# Designing a nanobody against a DinB-like protein

The target is a DinB-like domain-containing protein from Chloroflexota.

Target sequence: MTSTQEKITVTRDELFAHLNTTVAQFIELYQHIPNPEAVQVDAWTAKNVLCHVTFWHESFARNVRDLVNDIPPRPLKGRYADLNQQCFAEMDPLPIETILQRFSNAQDTIRANVFNPKLTLIPYKKGSRDYTPEEHLYIVTEHVQDHLQTIKKIISRRKA

Starting nanobody, numbered sequentially along the chain: QVQLVESGGGLVQPGGSLRLSCAASGFIFEDYTMNWYRQVPGQGLEWVTSIEDDGDIDYADSVKGRFTVSRDNPKSTVSLQMNSLKPEDTGVYYCMALGFFGVWRKHWGQGTQVTVSS

Predicted complex (target, then binder):
Amino acid sequence: MTSTQEKITVTRDELFAHLNTTVAQFIELYQHIPNPEAVQVDAWTAKNVLCHVTFWHESFARNVRDLVNDIPPRPLKGRYADLNQQCFAEMDPLPIETILQRFSNAQDTIRANVFNPKLTLIPYKKGSRDYTPEEHLYIVTEHVQDHLQTIKKIISRRKA
Amino acid sequence: QVQLVESGGGLVQPGGSLRLSCAASGFIFEDYTMNWYRQVPGQGLEWVTSIEDDGDIDYADSVKGRFTVSRDNPKSTVSLQMNSLKPEDTGVYYCMALGFFGVWRKHWGQGTQVTVSS
Repeated sequence: MTSTQEKITVTRDELFAHLNTTVAQFIELYQHIPNPEAVQVDAWTAKNVLCHVTFWHESFARNVRDLVNDIPPRPLKGRYADLNQQCFAEMDPLPIETILQRFSNAQDTIRANVFNPKLTLIPYKKGSRDYTPEEHLYIVTEHVQDHLQTIKKIISRRKA
Repeated sequence: QVQLVESGGGLVQPGGSLRLSCAASGFIFEDYTMNWYRQVPGQGLEWVTSIEDDGDIDYADSVKGRFTVSRDNPKSTVSLQMNSLKPEDTGVYYCMALGFFGVWRKHWGQGTQVTVSS
């Protein structure tokens, strides 16, 4: 059963707490990678992974903020390959510290908005279905967690 | 438990047609990009076509105009209609489901053989 087919039985507070812990761990990991551009993670560098995670985190943050403020959200539109390339073109030139700050800022924006009771369904990507705050928190957390564990294994092998 | 099961392969003469089907279970099918790949003898795995969750479709140049991908979300199936088949289309055809963000959670089927021969 996929993560989106599971019955979500935990509260939004618990889901956000898990996301928040995962984001904090992800940031801490990158603060201790000396050269993330040189760490290969399958077809991407560890810097590419951070860009990718930040790009989608910012999209989630913008959509919840806009909904809470009665602004029509503008979810990302296009094919995944094109969106990931857009992400790398915009973010790969930035310093790691700048990307980490953007990731942290996006998390703060989610924290400030995701508990608002007016939220029912949050857009993800144009043409995809919309997701509840609980579904969105779960999906994003699991995605970041998977990347975190993958990178930790790669780094751990080098230290052992 | 995630499963992808391909069917509809077989032996066909050049110029003939086949329709492949892929039945999915164990995940929310409508959330996934569905892909067809093929393993051609003596060559690596080759991407054939993708149909995203929003219905956007793309094809490899070698099959464009001859192959048509479709999905039926209520039935959790993706299909590949293959027309004007050529000997170079011979191979094992795999269904692949690709999850969120365009990179998360890949699931592969077991494959179905397509042989185009006189």

All structures and outcomes here come from computational prediction, and real binding may differ.

## CDR2 and CDR3

What happens when the starting nanobody takes p.Phe27Tyr in CDR1, p.Glu52Gln and p.Asp54Trp in CDR2, and p.Gly102Leu in CDR3?

Prediction: The candidate is far inferior by the score, and the start remains the parent sequence. No reliable pose emerges. Binder Glu52 and Asp54 both form salt bridges with target Lys125 in the parent, so removing their charges is a plausible cause. The changes at 27 and 102, positions that only graze the target, could also contribute.

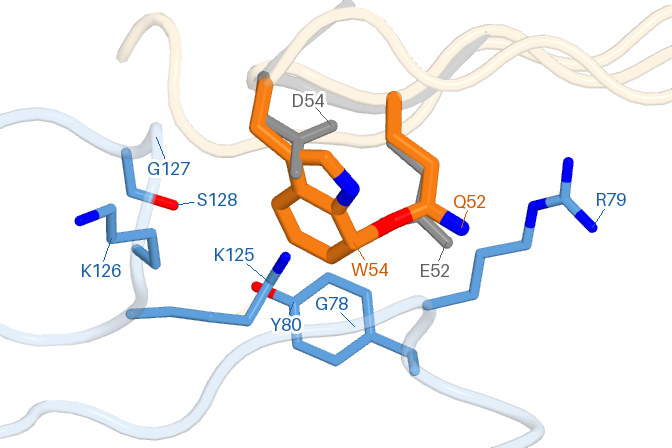
The changes p.Asp54Trp and p.Glu52Gln are laid onto the parent's pose near target Arg79, Tyr80 and Lys125, with old side chains gray, new ones orange and target residues blue. Dashes in these pictures mark polar contacts in a single prediction; a bond that most other predictions lack is treated as absent in the text.

How does p.Phe100Leu, in CDR3, fare alone?

Prediction: The modelled interface improves, making this the parent sequence. Leucine keeps phenylalanine's packing against target Tyr124 and Ile139 but gives up Tyr131. Binder Asp53 gains a hydrogen bond to target Tyr80, while binder Ile28 leaves target Gln5. The smaller hydrophobic side chain may let the loops settle more comfortably.

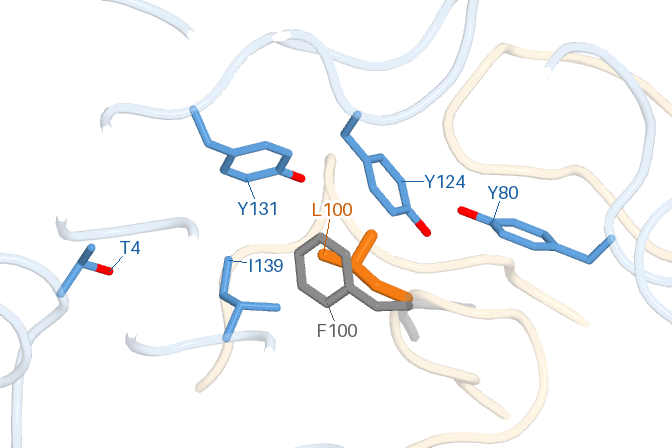
The change p.Phe100Leu is shown with target Tyr124, Tyr131 and Ile139.

What follows from combining p.Glu52Asp, p.Asp53Tyr, p.Gly102Ser and p.Val103Asp?

Prediction: The modelled interaction gets much weaker, so the parent stays. Shortened to aspartate, binder residue 52 loses its hold on target Arg79, Tyr80 and Lys125. Binder Tyr53 trades hydrogen bonds to target Tyr80 and Ser128 for packing on Gly127 and Ser128. Salt bridges from binder Glu30 and Asp54 also disappear. These losses appear to outweigh binder Ser102 packing on target Tyr80 and binder Asp103 hydrogen bonding to target His52 and His147.

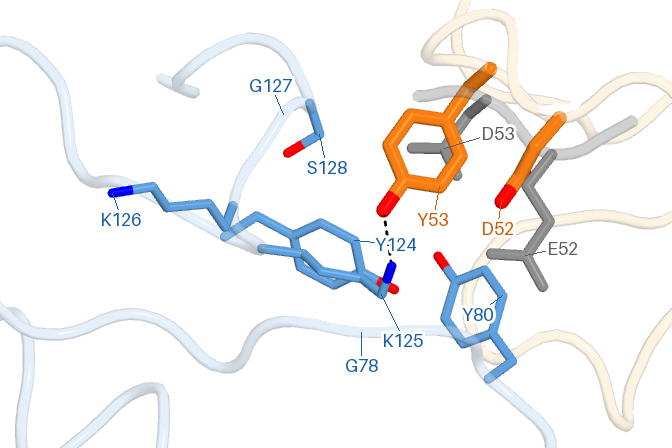
The changes p.Asp53Tyr and p.Glu52Asp appear with target Tyr80, Lys125, Gly127 and Ser128.

What do p.Asp56Ser in CDR2 and p.Phe101Tyr and p.Trp104Thr in CDR3 do together?

Prediction: Predicted affinity is higher, and all three are carried forward. Binder Ser56 still rests against target Arg79, without the salt bridge. Binder Tyr101 keeps its place among target Trp56, Tyr124 and His143 but loses Ile139. Binder Thr104 packs only on target Asp146, whereas tryptophan also hydrogen bonded to it and covered Ile139, Glu142 and His143. These thinner contacts do not explain the gain.

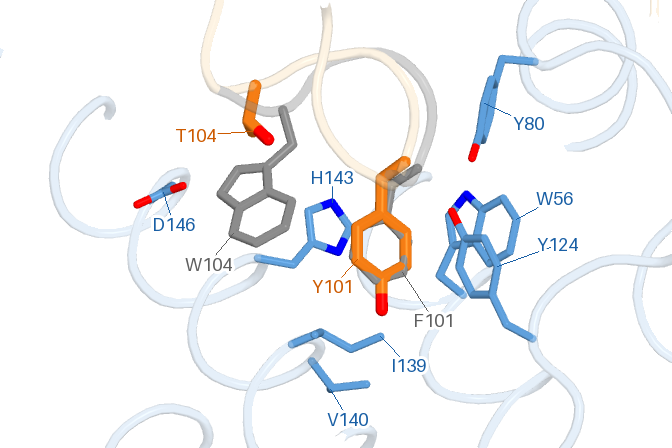
The changes p.Phe101Tyr and p.Trp104Thr are drawn with target Trp56, Tyr124, His143 and Asp146.

## CDR1 and the aromatic pocket

How does the nanobody respond to p.Ile28Trp in CDR1?

Prediction: The modelled interface deteriorates, and the parent is kept. Isoleucine only brushes target Arg129, while tryptophan packs on target Gln5, Tyr138 and Ile139. However, binder Asp53 stops packing on target Tyr80. Accommodating the large ring in this sequence may cost more than its contacts repay.

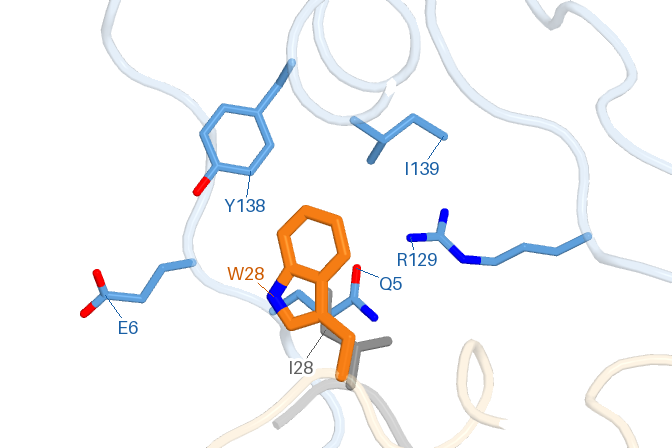
The change p.Ile28Trp is shown beside target Gln5, Arg129, Tyr138 and Ile139.

What if p.Ser56Asp and p.Tyr101Phe restore two starting residues, alongside p.Arg105Lys in CDR3?

Prediction: This candidate is inferior by the score and is set aside. Binder Asp56 packs on target Arg79 without recovering its salt bridge. Binder Phe101 adds target Ile139 and Val140, and binder Lys105 pairs with target Asp146 as well as Glu142. Binder Asp53 loses its packing on target Tyr80, but the contacts give no clear explanation.

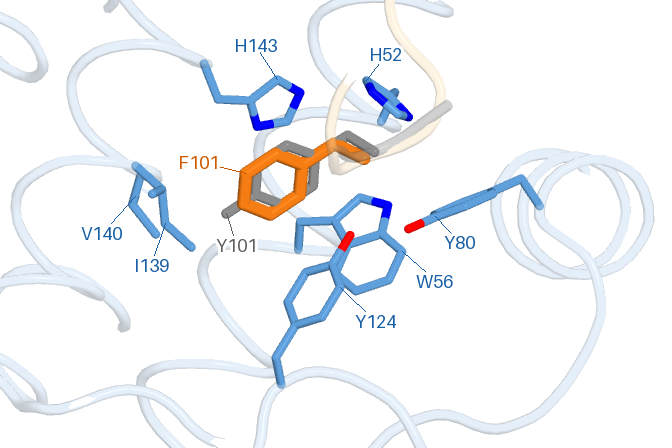
The change p.Tyr101Phe appears among target Trp56, Tyr124, Ile139, Val140 and His143.

Where do p.Thr33Ile, p.Asp53Glu and p.Tyr101Trp lead?

Prediction: The modelled interaction gets weaker, leaving the parent in place. Binder Ile33 now packs on target Tyr80, and binder Glu53 keeps aspartate's polar bonds. Binder Trp101 extends to target Ile139 and Val140, but binder Val103 leaves target Trp44 and His52, and binder Asp58 stops packing on target Arg79. The larger ring may displace neighbouring CDR3 residues, though it is not tested alone.

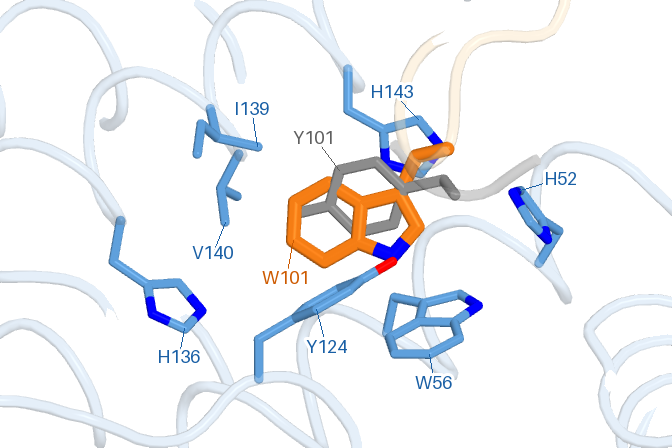
The change p.Tyr101Trp is drawn with target Trp56, Tyr124, Ile139, Val140 and His143.

What is the effect of p.Glu30Trp in CDR1 with p.Gly102Val and p.Arg105His in CDR3?

Prediction: Predicted affinity is much lower, and none is retained. Binder Trp30 touches target Arg129 but cannot form glutamate's salt bridge. Binder His105 replaces the salt bridge to target Glu142 with a hydrogen bond. Binder Val102 packs on target Tyr80, while binder Val103 loses target Trp44 and His52. Replacing flexible glycine may distort the loop, compounding the lost charge pairs.

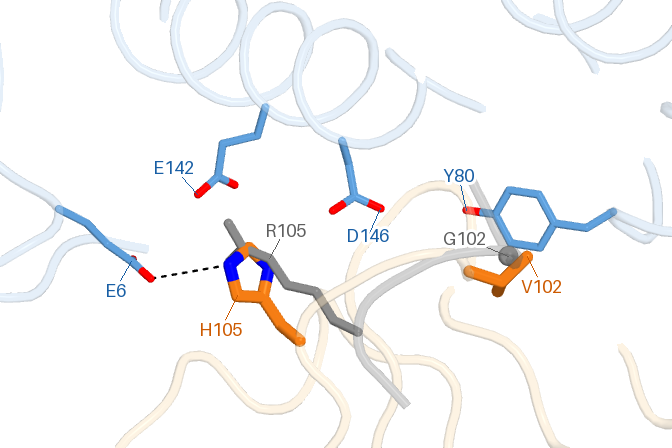
The changes p.Arg105His and p.Gly102Val are shown with target Tyr80, Glu142 and Asp146.

How do p.Glu30Asp, p.Tyr101Leu and p.Val103Met fare?

Prediction: The modelled interface deteriorates sharply, so the parent stands. Binder Asp30 keeps its charge but loses target Arg129, probably for lack of reach. Binder Leu101 stays in the pocket, with backbone hydrogen bonds to target His52 and His143 replacing the one to Tyr124. Binder Met103 abandons target Trp44 and His52 and only skims the helix around Glu142. The three effects cannot be separated.

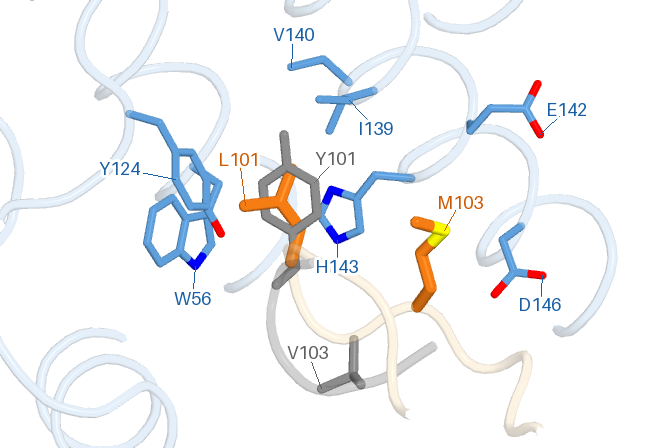
The changes p.Tyr101Leu and p.Val103Met appear with target Trp56, Tyr124, Glu142, His143 and Asp146.

What comes of p.Ile28Val, p.Asp53Thr, p.Asp54Ser and p.Tyr101Asp?

Prediction: The candidate is far inferior by the score and is dropped. It has no dependable pose. Binder positions 53 and 54 lose the acids that pair with target Lys125, and position 101 swaps a ring suited to target Trp56 and Tyr124 for a small charged group. Either could be disruptive, while binder position 28 has little contact to lose.

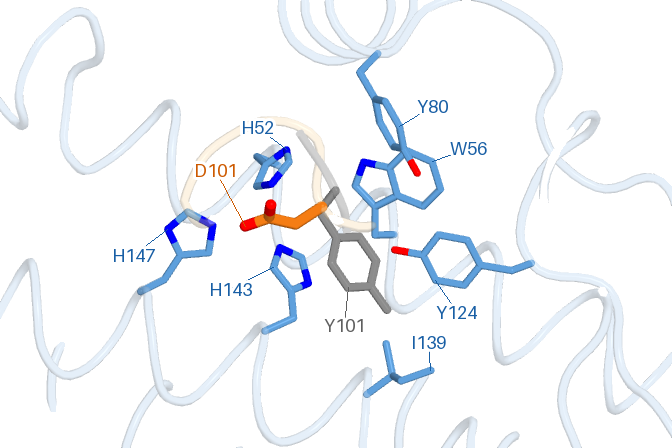
The change p.Tyr101Asp is drawn with target Trp56, Tyr124 and His143.

## Around the target's Lys125 to Tyr131 loop

What does p.Glu30Tyr do alone?

Prediction: Predicted affinity is lower, and the parent is unchanged. Tyrosine packs on target Arg129 but forfeits the salt bridge. Elsewhere, binder Leu100 gains packing on target Tyr131 and binder Asp53 loses it on target Tyr80. Together with the tryptophan and aspartate candidates, this suggests position 30 needs both negative charge and length.

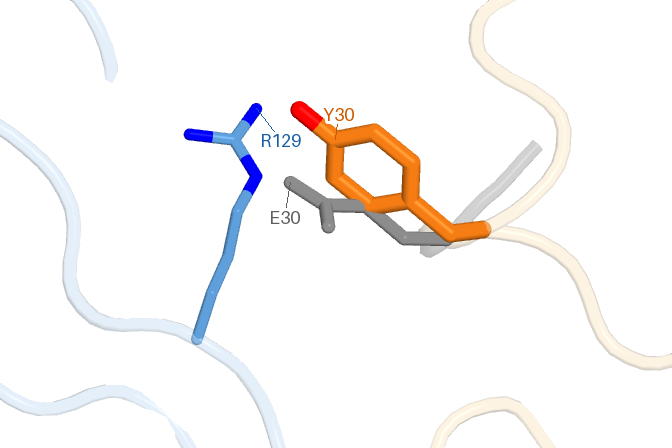
The change p.Glu30Tyr is shown beside target Arg129.

And p.Asp53Glu alone?

Prediction: The modelled interaction gets stronger, and this becomes the parent sequence. Glutamate preserves the salt bridge to target Lys125 and hydrogen bonds to Tyr80 and Ser128, while adding packing on Ser128. Binder Tyr101 gains a backbone hydrogen bond to target Tyr80. The earlier setback involving Glu53 therefore probably arises from its accompanying changes.

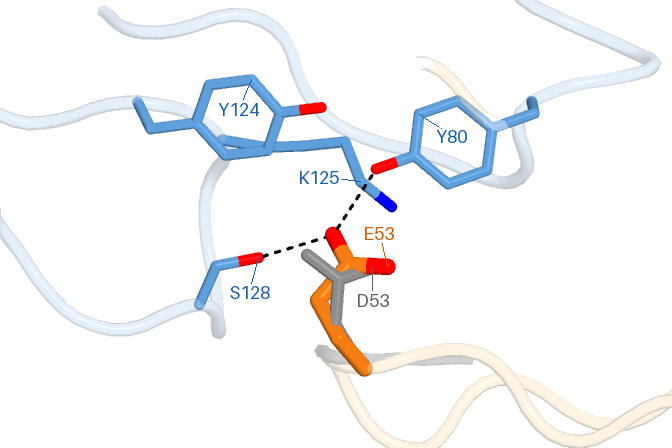
The change p.Asp53Glu appears with target Tyr80, Lys125 and Ser128.

## The Glu135 to His147 helix and its neighbours

What happens with p.Ile28Trp, p.Glu53Asp, p.Leu100Pro and p.Arg105Gln together?

Prediction: The candidate is superior by the score, and all four enter the parent sequence. Binder Trp28 now hydrogen bonds to the backbone of target Glu6 and packs on Ile8, Glu135, Tyr138 and Ile139. Binder Pro100 keeps only target Ile139, while binder Tyr101 adds target Ile139 and Val140. Binder Gln105 trades the salt bridge with target Glu142 for packing and a backbone hydrogen bond to Asp146. Binder Asp53 gives up target Tyr80, and binder Glu52 loses target Lys125. Since Trp28 alone is unfavorable, proline may make room for it, but no single change can be credited.

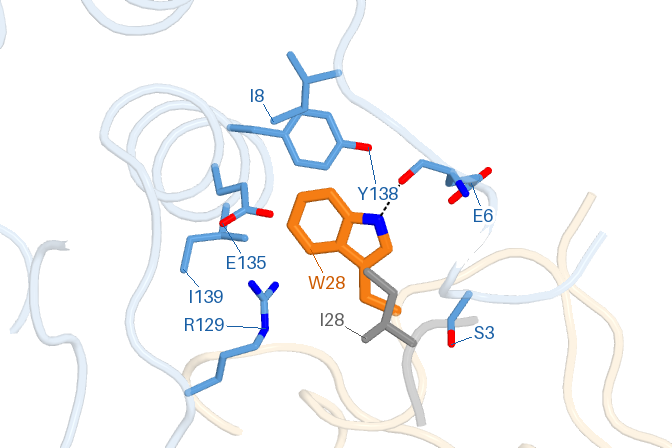
The change p.Ile28Trp is drawn with target Glu6, Ile8, Glu135, Tyr138 and Ile139.

How does p.Thr104Gln, in CDR3, compare?

Prediction: The modelled interface deteriorates greatly, so threonine stays. Glutamine keeps target Asp146 and His147 and adds a hydrogen bond to His147. However, it loses target His143, and binder Gln105 slips off target Glu142. Compact threonine may seat this stretch more closely against the helix.

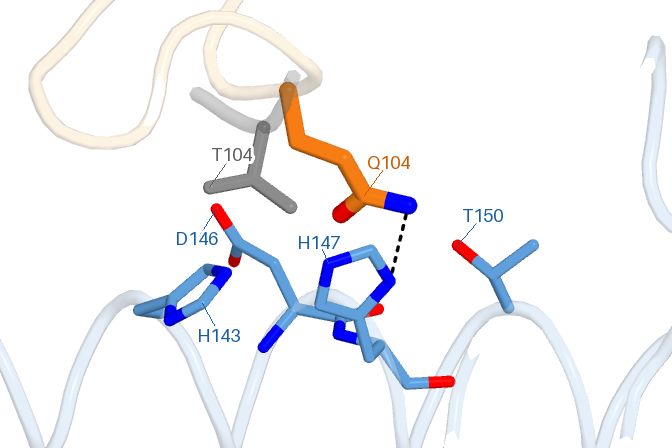
The change p.Thr104Gln is shown with target His143, Asp146 and His147.

What does p.Asp31Glu do in CDR1?

Prediction: Predicted affinity is much lower, and aspartate is kept. Glutamate still packs on target Tyr131 but loses the hydrogen bond to it and the salt bridge to Arg129. Binder Thr104 and Gln105 also shed helix contacts, and gains in CDR2 do not compensate. The extra methylene probably misplaces the carboxylate.

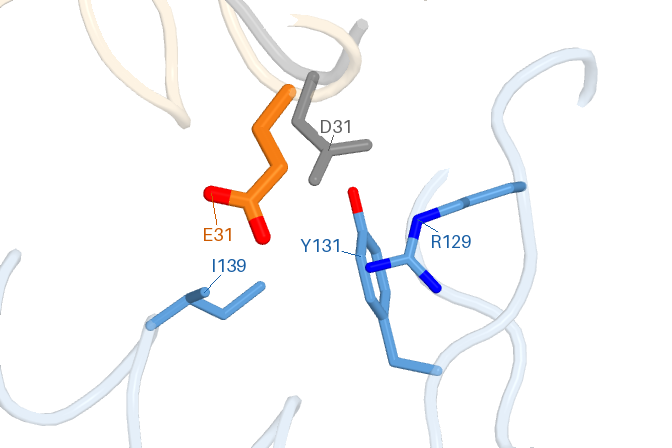
The change p.Asp31Glu appears with target Arg129 and Tyr131.

## What the target wants

The best design is the candidate that brings Trp28, Pro100 and Gln105 together. It is far superior to the start by the score, with a confidently predicted interface.

Final nanobody: QVQLVESGGGLVQPGGSLRLSCAASGFWFEDYTMNWYRQVPGQGLEWVTSIEDDGSIDYADSVKGRFTVSRDNPKSTVSLQMNSLKPEDTGVYYCMALGPYGVTQKHWGQGTQVTVSS

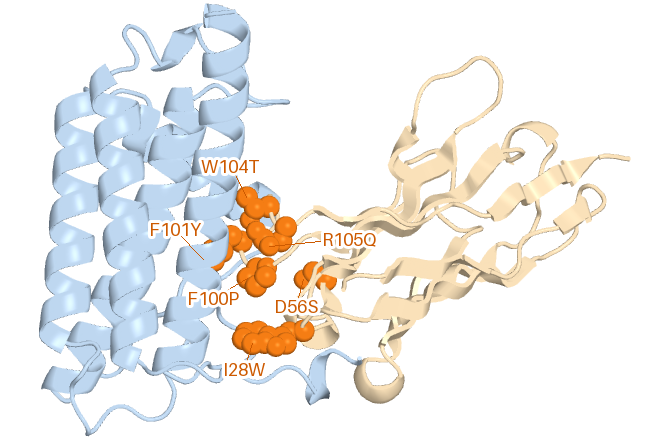
The whole final complex shows the target in pale blue and the binder in pale orange, with side chains that differ from the start as orange spheres.

The predictions favor acids of the right length facing the target's basic loops. Binder Glu30 and Asp31 pair with target Arg129, binder Asp53 and Asp54 with target Lys125, and binder Asp58 with target Arg79. Binder Glu52 rests against target Arg79 and Tyr80, and position 53 accommodates either acid.

In CDR3, they favor binder Tyr101 among target Trp56, Tyr124 and His143, flanked by compact residues: Pro100, Gly102, Val103 and Thr104. Binder Gln105 lies against target Glu142 and Asp146. Binder Trp28 fits beside target Tyr138 and Ile139, but is favored only in combination.

The predictions argue most directly against tyrosine at binder position 30, glutamate at 31 and glutamine at 104. Combined changes also caution against removing the acids at 52 to 54, enlarging Gly102 or putting a charge at 101.